# Designing a minibinder against the methyltransferase RsmD

The target is RsmD, a 16S rRNA guanine methyltransferase from a Planctomycetota bacterium. Its binding site combines an exposed β-strand edge with a neighboring helix and loops. All structures and effects described here are computed, not measured.

Target sequence: MRIIAGELRGRRLAAPADKRTRPMLDRVREALFSILGQRVEGARVLDLFAGTGSLGIEALSRGAREARFLEQGRKSAGLLRKNLADLELVECGTVLERDALAAGSWGVGPWDVVFMDPPYPFMRDAARQRRVLACVARLVDEQLSASGVLVLHVPKRALTEDSFGGSGLLLSERVYGTTSLWFVARAGPVRSDEADAAGQGADAGEGALQAGPHEFEDSHESEEPEE

Starting 83-residue binder: MSRRRRRRLEELARRIAEFLSFFFSAPGRGGGDDDDDDDDDVRFYFKAADEEERRVFERVAEEALFRNGRRRRRFRFRFSARQ

Computed backbone of the complex, before any changes:
Amino acid sequence: MRIIAGELRGRRLAAPADKRTRPMLDRVREALFSILGQRVEGARVLDLFAGTGSLGIEALSRGAREARFLEQGRKSAGLLRKNLADLELVECGTVLERDALAAGSWGVGPWDVVFMDPPYPFMRDAARQRRVLACVARLVDEQLSASGVLVLHVPKRALTEDSFGGSGLLLSERVYGTTSLWFVARAGPVRSDEADAAGQGADAGEGALQAGPHEFEDSHESEEPEE
Amino acid sequence: MSRRRRRRLEELARRIAEFLSFFFSAPGRGGGDDDDDDDDDVRFYFKAADEEERRVFERVAEEALFRNGRRRRRFRFRFSARQ
């Protein structure tokens, strides 16, 4: 596995020998960081289910200020520490050999980018999936910076928009073959106005688009964008 | 509408625009040939607290699509806001 871009572009990461660990495909990781763009520069990054650190290290290579990695597996955490040492990233990378879903290990926020790449078996087990989603809700509510984003990598169709509880959430899903990336952010102001006790819609004459699910279709061509 | 509510809705609009901008500024998702129509769909969801917030999302999304429609001709952008 290679770092795709930034100061460490082309440098290799120690690969796990364990076939149970599913690394994010290079094309998906490239697309993810293209979406994040310049928002990685100067960012505080939290890498949950870090494995050997491919996501957090890519962010550091692209100019992130620091990364905190949680990886419970001793072998993977050892390879992660080796990768940070070999790349001279020890001063900006912190590794905790802890359960990624243990909130006490997330450190002091706010975090600008949170990666969650749980092993596929986690998302196939209903109880583990519920724990992941509960942590997503808590991270987004308590740990993200105002412009922060949480990125969750899961099997295609493992989740829908309704899987994410609460109001005031901005969500995006991007499908890549058999997997999806979910981007989750807090829309401010997310707090309900307590003075507004009536939850009923009183708007009978709206002049804008109606509420509810609807889609905007834009034109599409299989060509490069032009100005 | 109160000054406080107006500020909250303006802040919401700014955050929505900022979130959407992640996806309009990315240059290339399918650098090679792509084989799945689902990979061309970009879906956005907003879990609004009330109808006023929903209308803000829809207005910002329409504006962003108009500004960026020529750049994103190869992708289908879908927007959904629910209470």

The binder's first strand pairs with the target's edge strand around Leu169–Glu173. Its first helix lays Phe19 and Phe23 across a largely nonpolar surface that includes target Ile35, Leu170 and Phe183. Each design alters the baseline, the best binder so far, and all substitutions refer to the binder.

## Design 1: Arg29→Asn, Glu58→Val

This pair is predicted to impair binding. Asn29 removes a positive charge near target Arg174 but makes no lasting contact, and position 58, in the second helix, makes none with either residue. The binder shifts, and the contacts leave the decline unexplained.

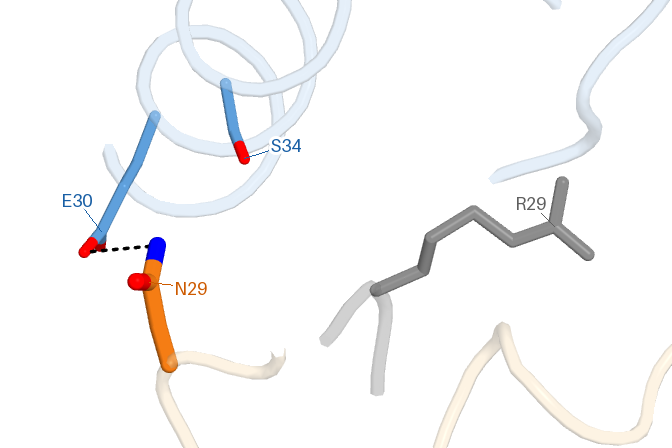
Arg29→Asn near target Glu30 and Ser34, with the old side chain gray, the new one orange and target residues blue. Throughout, dashed lines are the polar contacts of just the one model drawn; the text goes by what most predictions agree on, which may be fewer bonds.

## Design 2: Arg54→Ile, Arg55→Val, Glu62→Met

These substitutions are expected to hurt. None of these second-helix positions holds a contact before or after. As the binder moves, its Arg73 approaches the like-charged target Arg174 and its Ala26 leaves target Ile35, so the cost may be indirect.

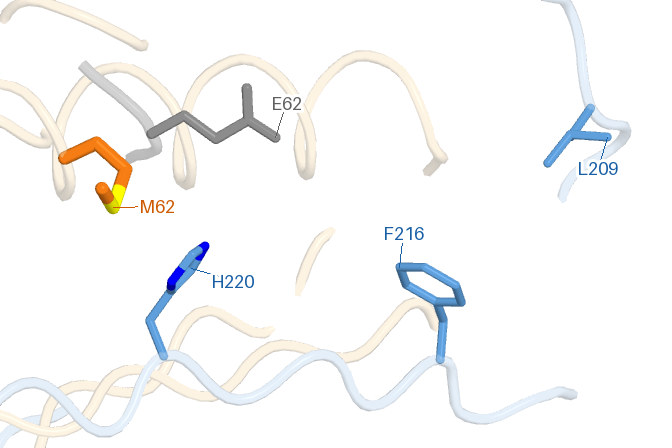
Glu62→Met with target Leu209, Phe216 and His220.

## Design 3: Arg15→Leu, Phe75→Val, Arg78→Lys

The combination is predicted to be deleterious. Leu15, in the first helix, replaces an arginine close to target Arg186 and packs against target Ala187 and Gly188. Lys78 gains a salt bridge to target Glu161, while position 75 stays unengaged. These apparent gains do not account for the result, though binder Ala26 again loses target Ile35.

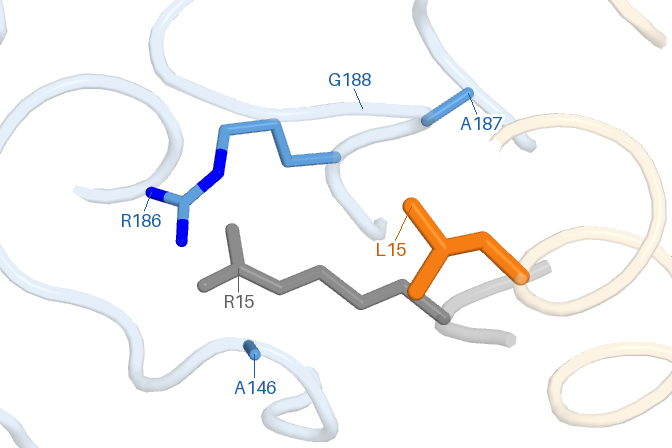
Arg15→Leu beside target Ala146, Arg186, Ala187 and Gly188.

## Design 4: Phe19→Tyr, Lys47→Glu, Arg82→Lys

Together these are expected to reduce affinity. Tyr19 hydrogen-bonds to target Ser172 and the Phe183 backbone, but no longer packs against either. On the first strand, Glu47 loses lysine's hydrogen bonds to the target backbone at Phe164 and Gly168, and its packing on Leu169 and Leu171. Lys82 drops the salt bridge to target Asp162. Any of these losses could contribute.

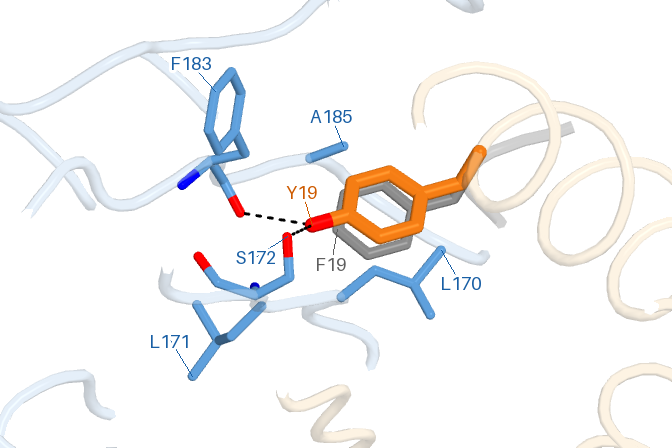
Phe19→Tyr among target Leu170, Leu171, Ser172, Phe183 and Ala185.

## Design 5: Ala26→Pro, Arg54→Pro, Phe75→Arg

This set is predicted to be neutral. Pro26 gives up alanine's contact with target Ile35, Arg75 sits near the like-charged target Arg174, and position 54 remains free of contacts. Evidently neither losing that alanine contact nor approaching Arg174 is necessarily costly. The baseline is kept.

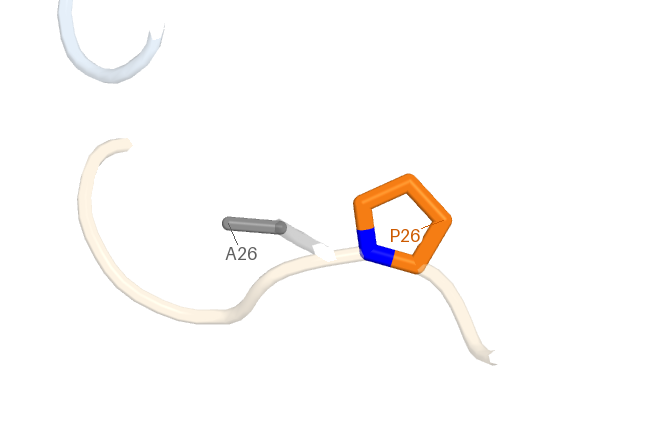
Ala26→Pro, with no target residue close enough to draw.

## Design 6: Leu65→Val, Arg70→Val, Ala81→Val

The valines are predicted to impair binding. No old or new residue here engages the target steadily. Valine's branched side chain suits helices poorly, which might matter at positions 65 and 70, but the contacts offer no explanation.

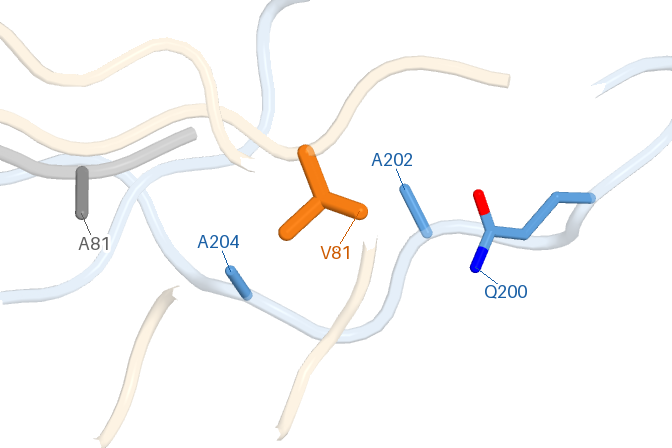
Ala81→Val with target Gln200, Ala202 and Ala204.

## Design 7: Glu18→Lys, Phe77→Tyr

Little change in affinity is expected. In the first helix, Lys18 rests against target Ser147 where glutamate made a hydrogen bond, suggesting that bond is dispensable. Position 77, on the second strand, stays out of the interface. Neither substitution is retained.

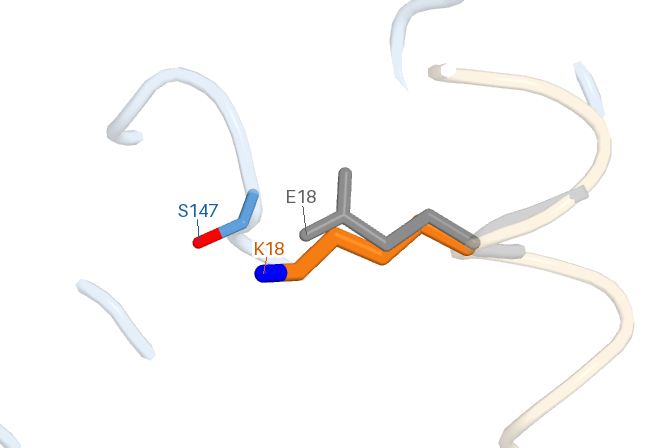
Glu18→Lys next to target Ser147.

## Design 8: Glu18→Thr, Phe19→Ile, Tyr45→Lys

This design is expected to hurt binding. Thr18 only grazes the target. Ile19 keeps target Leu170 and Ala185 and adds Ala187, but loses Leu171, Ser172 and Phe183. Lys45 preserves strand pairing without tyrosine's packing on target Leu171 and Trp182. Removing the broad aromatic faces plausibly outweighs a new salt bridge between binder Arg15 and target Glu194.

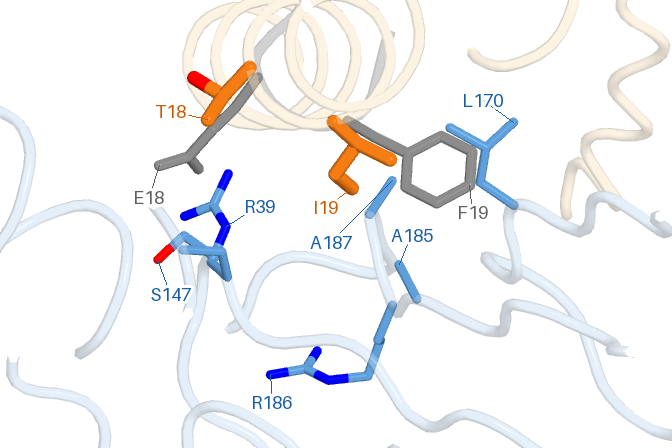
Phe19→Ile and Glu18→Thr with target Arg39, Ser147, Leu170, Ala185 and Ala187.

## Design 9: Phe22→Met, Arg73→Ser, Phe79→Ile

The predicted effect is neutral. Flexible Met22, in the first helix, maintains packing on target Arg39 and trades Val149 for Ile35, apparently an even exchange. Positions 73 and 79 have no steady contacts in either form, and the baseline stands.

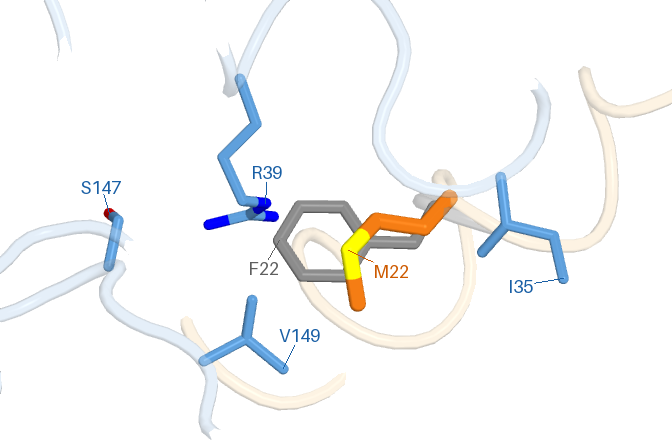
Phe22→Met among target Ile35, Arg39, Ser147 and Val149.

## Design 10: Leu65→Asp, Arg70→Ser, Phe77→Ala

These substitutions are expected neither to help nor to hurt, and are not kept. All lie outside the interface before and after. Positions 65 and 70 thus accept small polar residues here, although the valine set in design 6 fared worse.

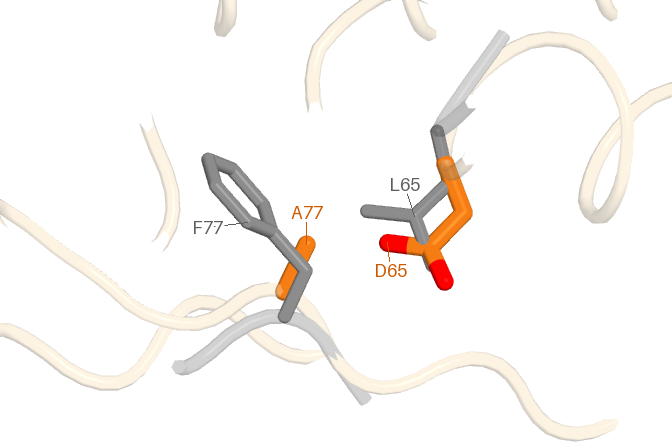
Leu65→Asp and Phe77→Ala, with no target residue within drawing range.

## Design 11: Phe22→Met, Phe23→Gln, Arg70→Val

Predicted binding is about the same, so the baseline holds. Gln23 loses target Ile35 but still packs on Ser172 and Phe183, and hydrogen-bonds to Ser172 and Arg174. Met22 covers target Ile35, Arg39, Val149 and Phe183, perhaps compensating for the missing ring. Val70 makes no contact.

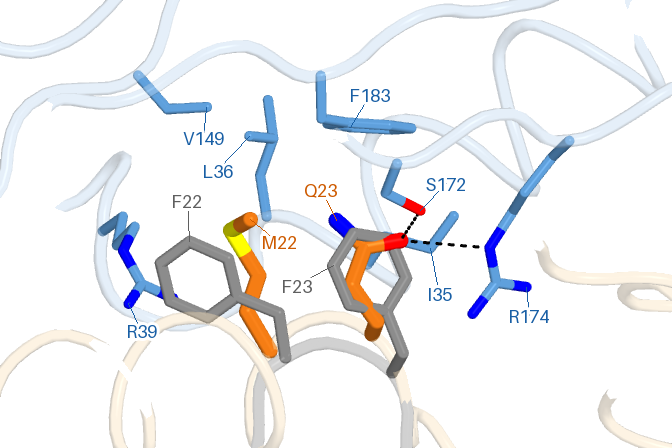
Phe23→Gln and Phe22→Met with target Ile35, Arg39, Val149, Ser172, Arg174 and Phe183.

## Design 12: Phe22→Met, Pro27→Leu

This pair is predicted to improve binding and becomes the baseline. Met22 again packs on target Ile35 and Arg39 in place of Arg39 and Val149. Position 27 has no steady contact either way, but binder Arg29 now hydrogen-bonds to the target Ser34 backbone. Since Met22 also appears in neutral designs, removing proline may let the first helix settle better, though Leu27 is never tested alone.

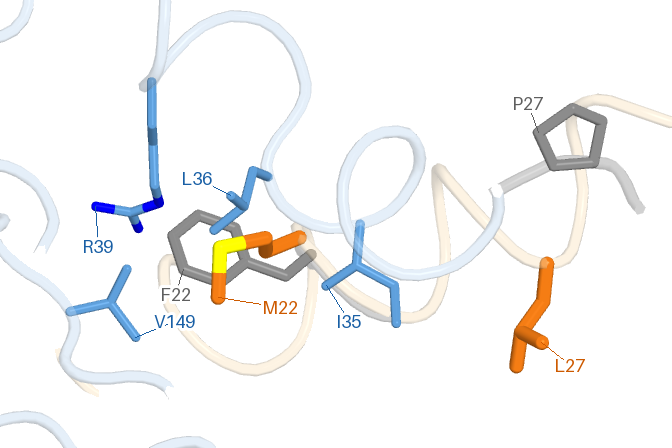
Phe22→Met and Pro27→Leu near target Ile35, Leu36, Arg39 and Val149.

## Design 13: Leu12→Met, Val42→Thr, Lys47→Asn

The trio is predicted to be neutral and is not carried forward. Met12 touches target Ala187 as leucine does, and Thr42 adds a hydrogen bond to the existing contact with target Arg174. Asn47 loses packing on target Leu169 and Leu171 but hydrogen-bonds to the target backbone at Phe164 and Gly166. Like lysine, and unlike glutamate, its side chain can donate to backbone carbonyls, which may explain the tolerance.

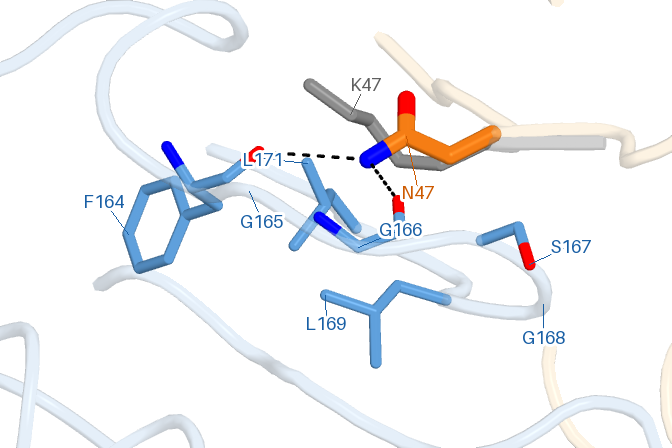
Lys47→Asn beside the target segment Phe164–Leu169 and Leu171.

## Design 14: Arg7→Val, Asp38→Trp, Ala49→His

These substitutions are expected to enhance affinity, and all enter the baseline. Where the loop residue Asp38 only brushes the target, Trp38 packs against target Val28, Ala31, Arg174, Val175 and Tyr176. Nearby, binder Asp35 gains a salt bridge to target Arg27 and a hydrogen bond to Tyr176. His49 turns a glancing contact into packing on target Ser167 and Arg191, while position 7 makes none. A large ring covering nonpolar surface is a plausible contributor, but its share is not isolated.

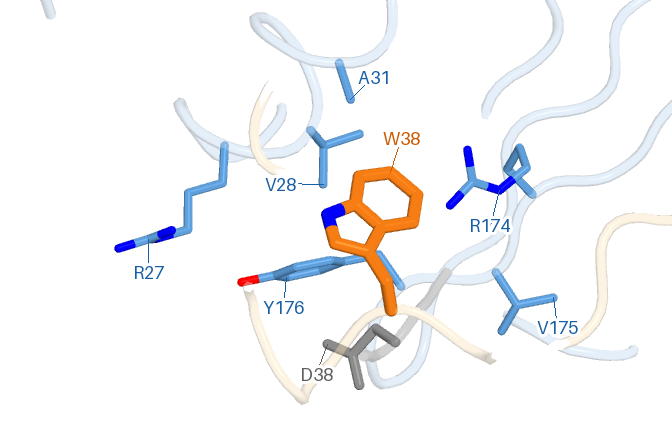
Asp38→Trp among target Arg27, Val28, Ala31, Arg174, Val175 and Tyr176.

## Design 15: Arg5→Asp, Arg43→Ile, Phe46→Leu

This combination is predicted to be deleterious. On the first strand, Ile43 loses backbone pairing with target Glu173, and the smaller Leu46 keeps target Leu170 but not Gly168 or Ala187. Position 5 has no contact either way. Binder loop residues Asp35 and Asp37 also lose hydrogen bonds to the target, suggesting that the disturbance spreads beyond the strand.

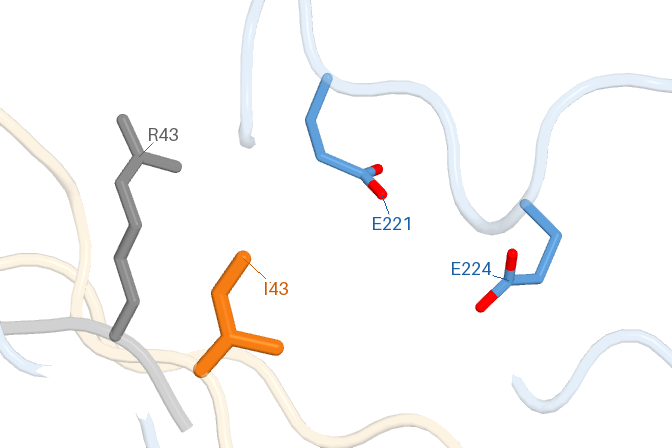
Arg43→Ile with target Glu221 and Glu224.

## What the predictions favor

The best binder is design 14, which carries Arg7→Val, Phe22→Met, Pro27→Leu, Asp38→Trp and Ala49→His. It is predicted to bind better than the start, with a confidently modelled interface.

Its sequence: MSRRRRVRLEELARRIAEFLSMFFSALGRGGGDDDDDWDDDVRFYFKAHDEEERRVFERVAEEALFRNGRRRRRFRFRFSARQ

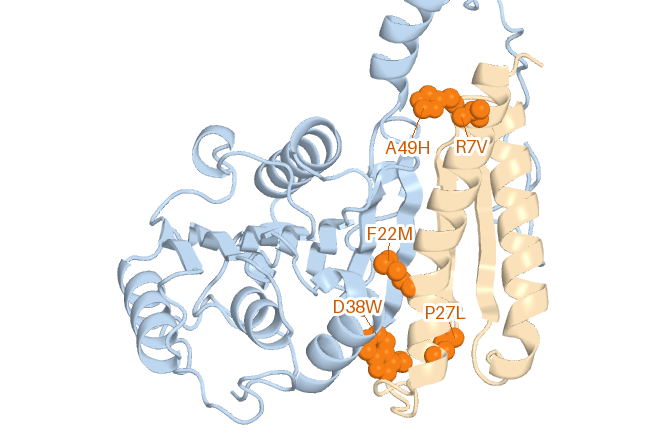
The final complex, with the target pale blue, the binder pale orange and side chains that differ from the start as orange spheres.

The predictions favor backbone pairing through binder Arg43, Tyr45 and Lys47, with aromatic Phe19, Tyr45 and Phe46 covering the target around Leu170 and Leu171. Position 47 seems to want a hydrogen-bond donor for the target's Phe164 backbone. Methionine suits position 22 beside target Ile35, and position 23 accepts glutamine alongside it.

The favored design also has leucine replacing proline at 27, a large aromatic at 38 against target Val28, Ala31 and Tyr176, and histidine at 49. Its acidic Asp35 meets target Arg27, and its basic Arg82 meets target Glu161 and Asp162.

Because substitutions come in groups, these assignments remain inferences. The predictions argue against shrinking the aromatics at 19, 45 and 46, adding a hydroxyl at 19, placing an acid at 47, or loading the second helix with branched nonpolar residues.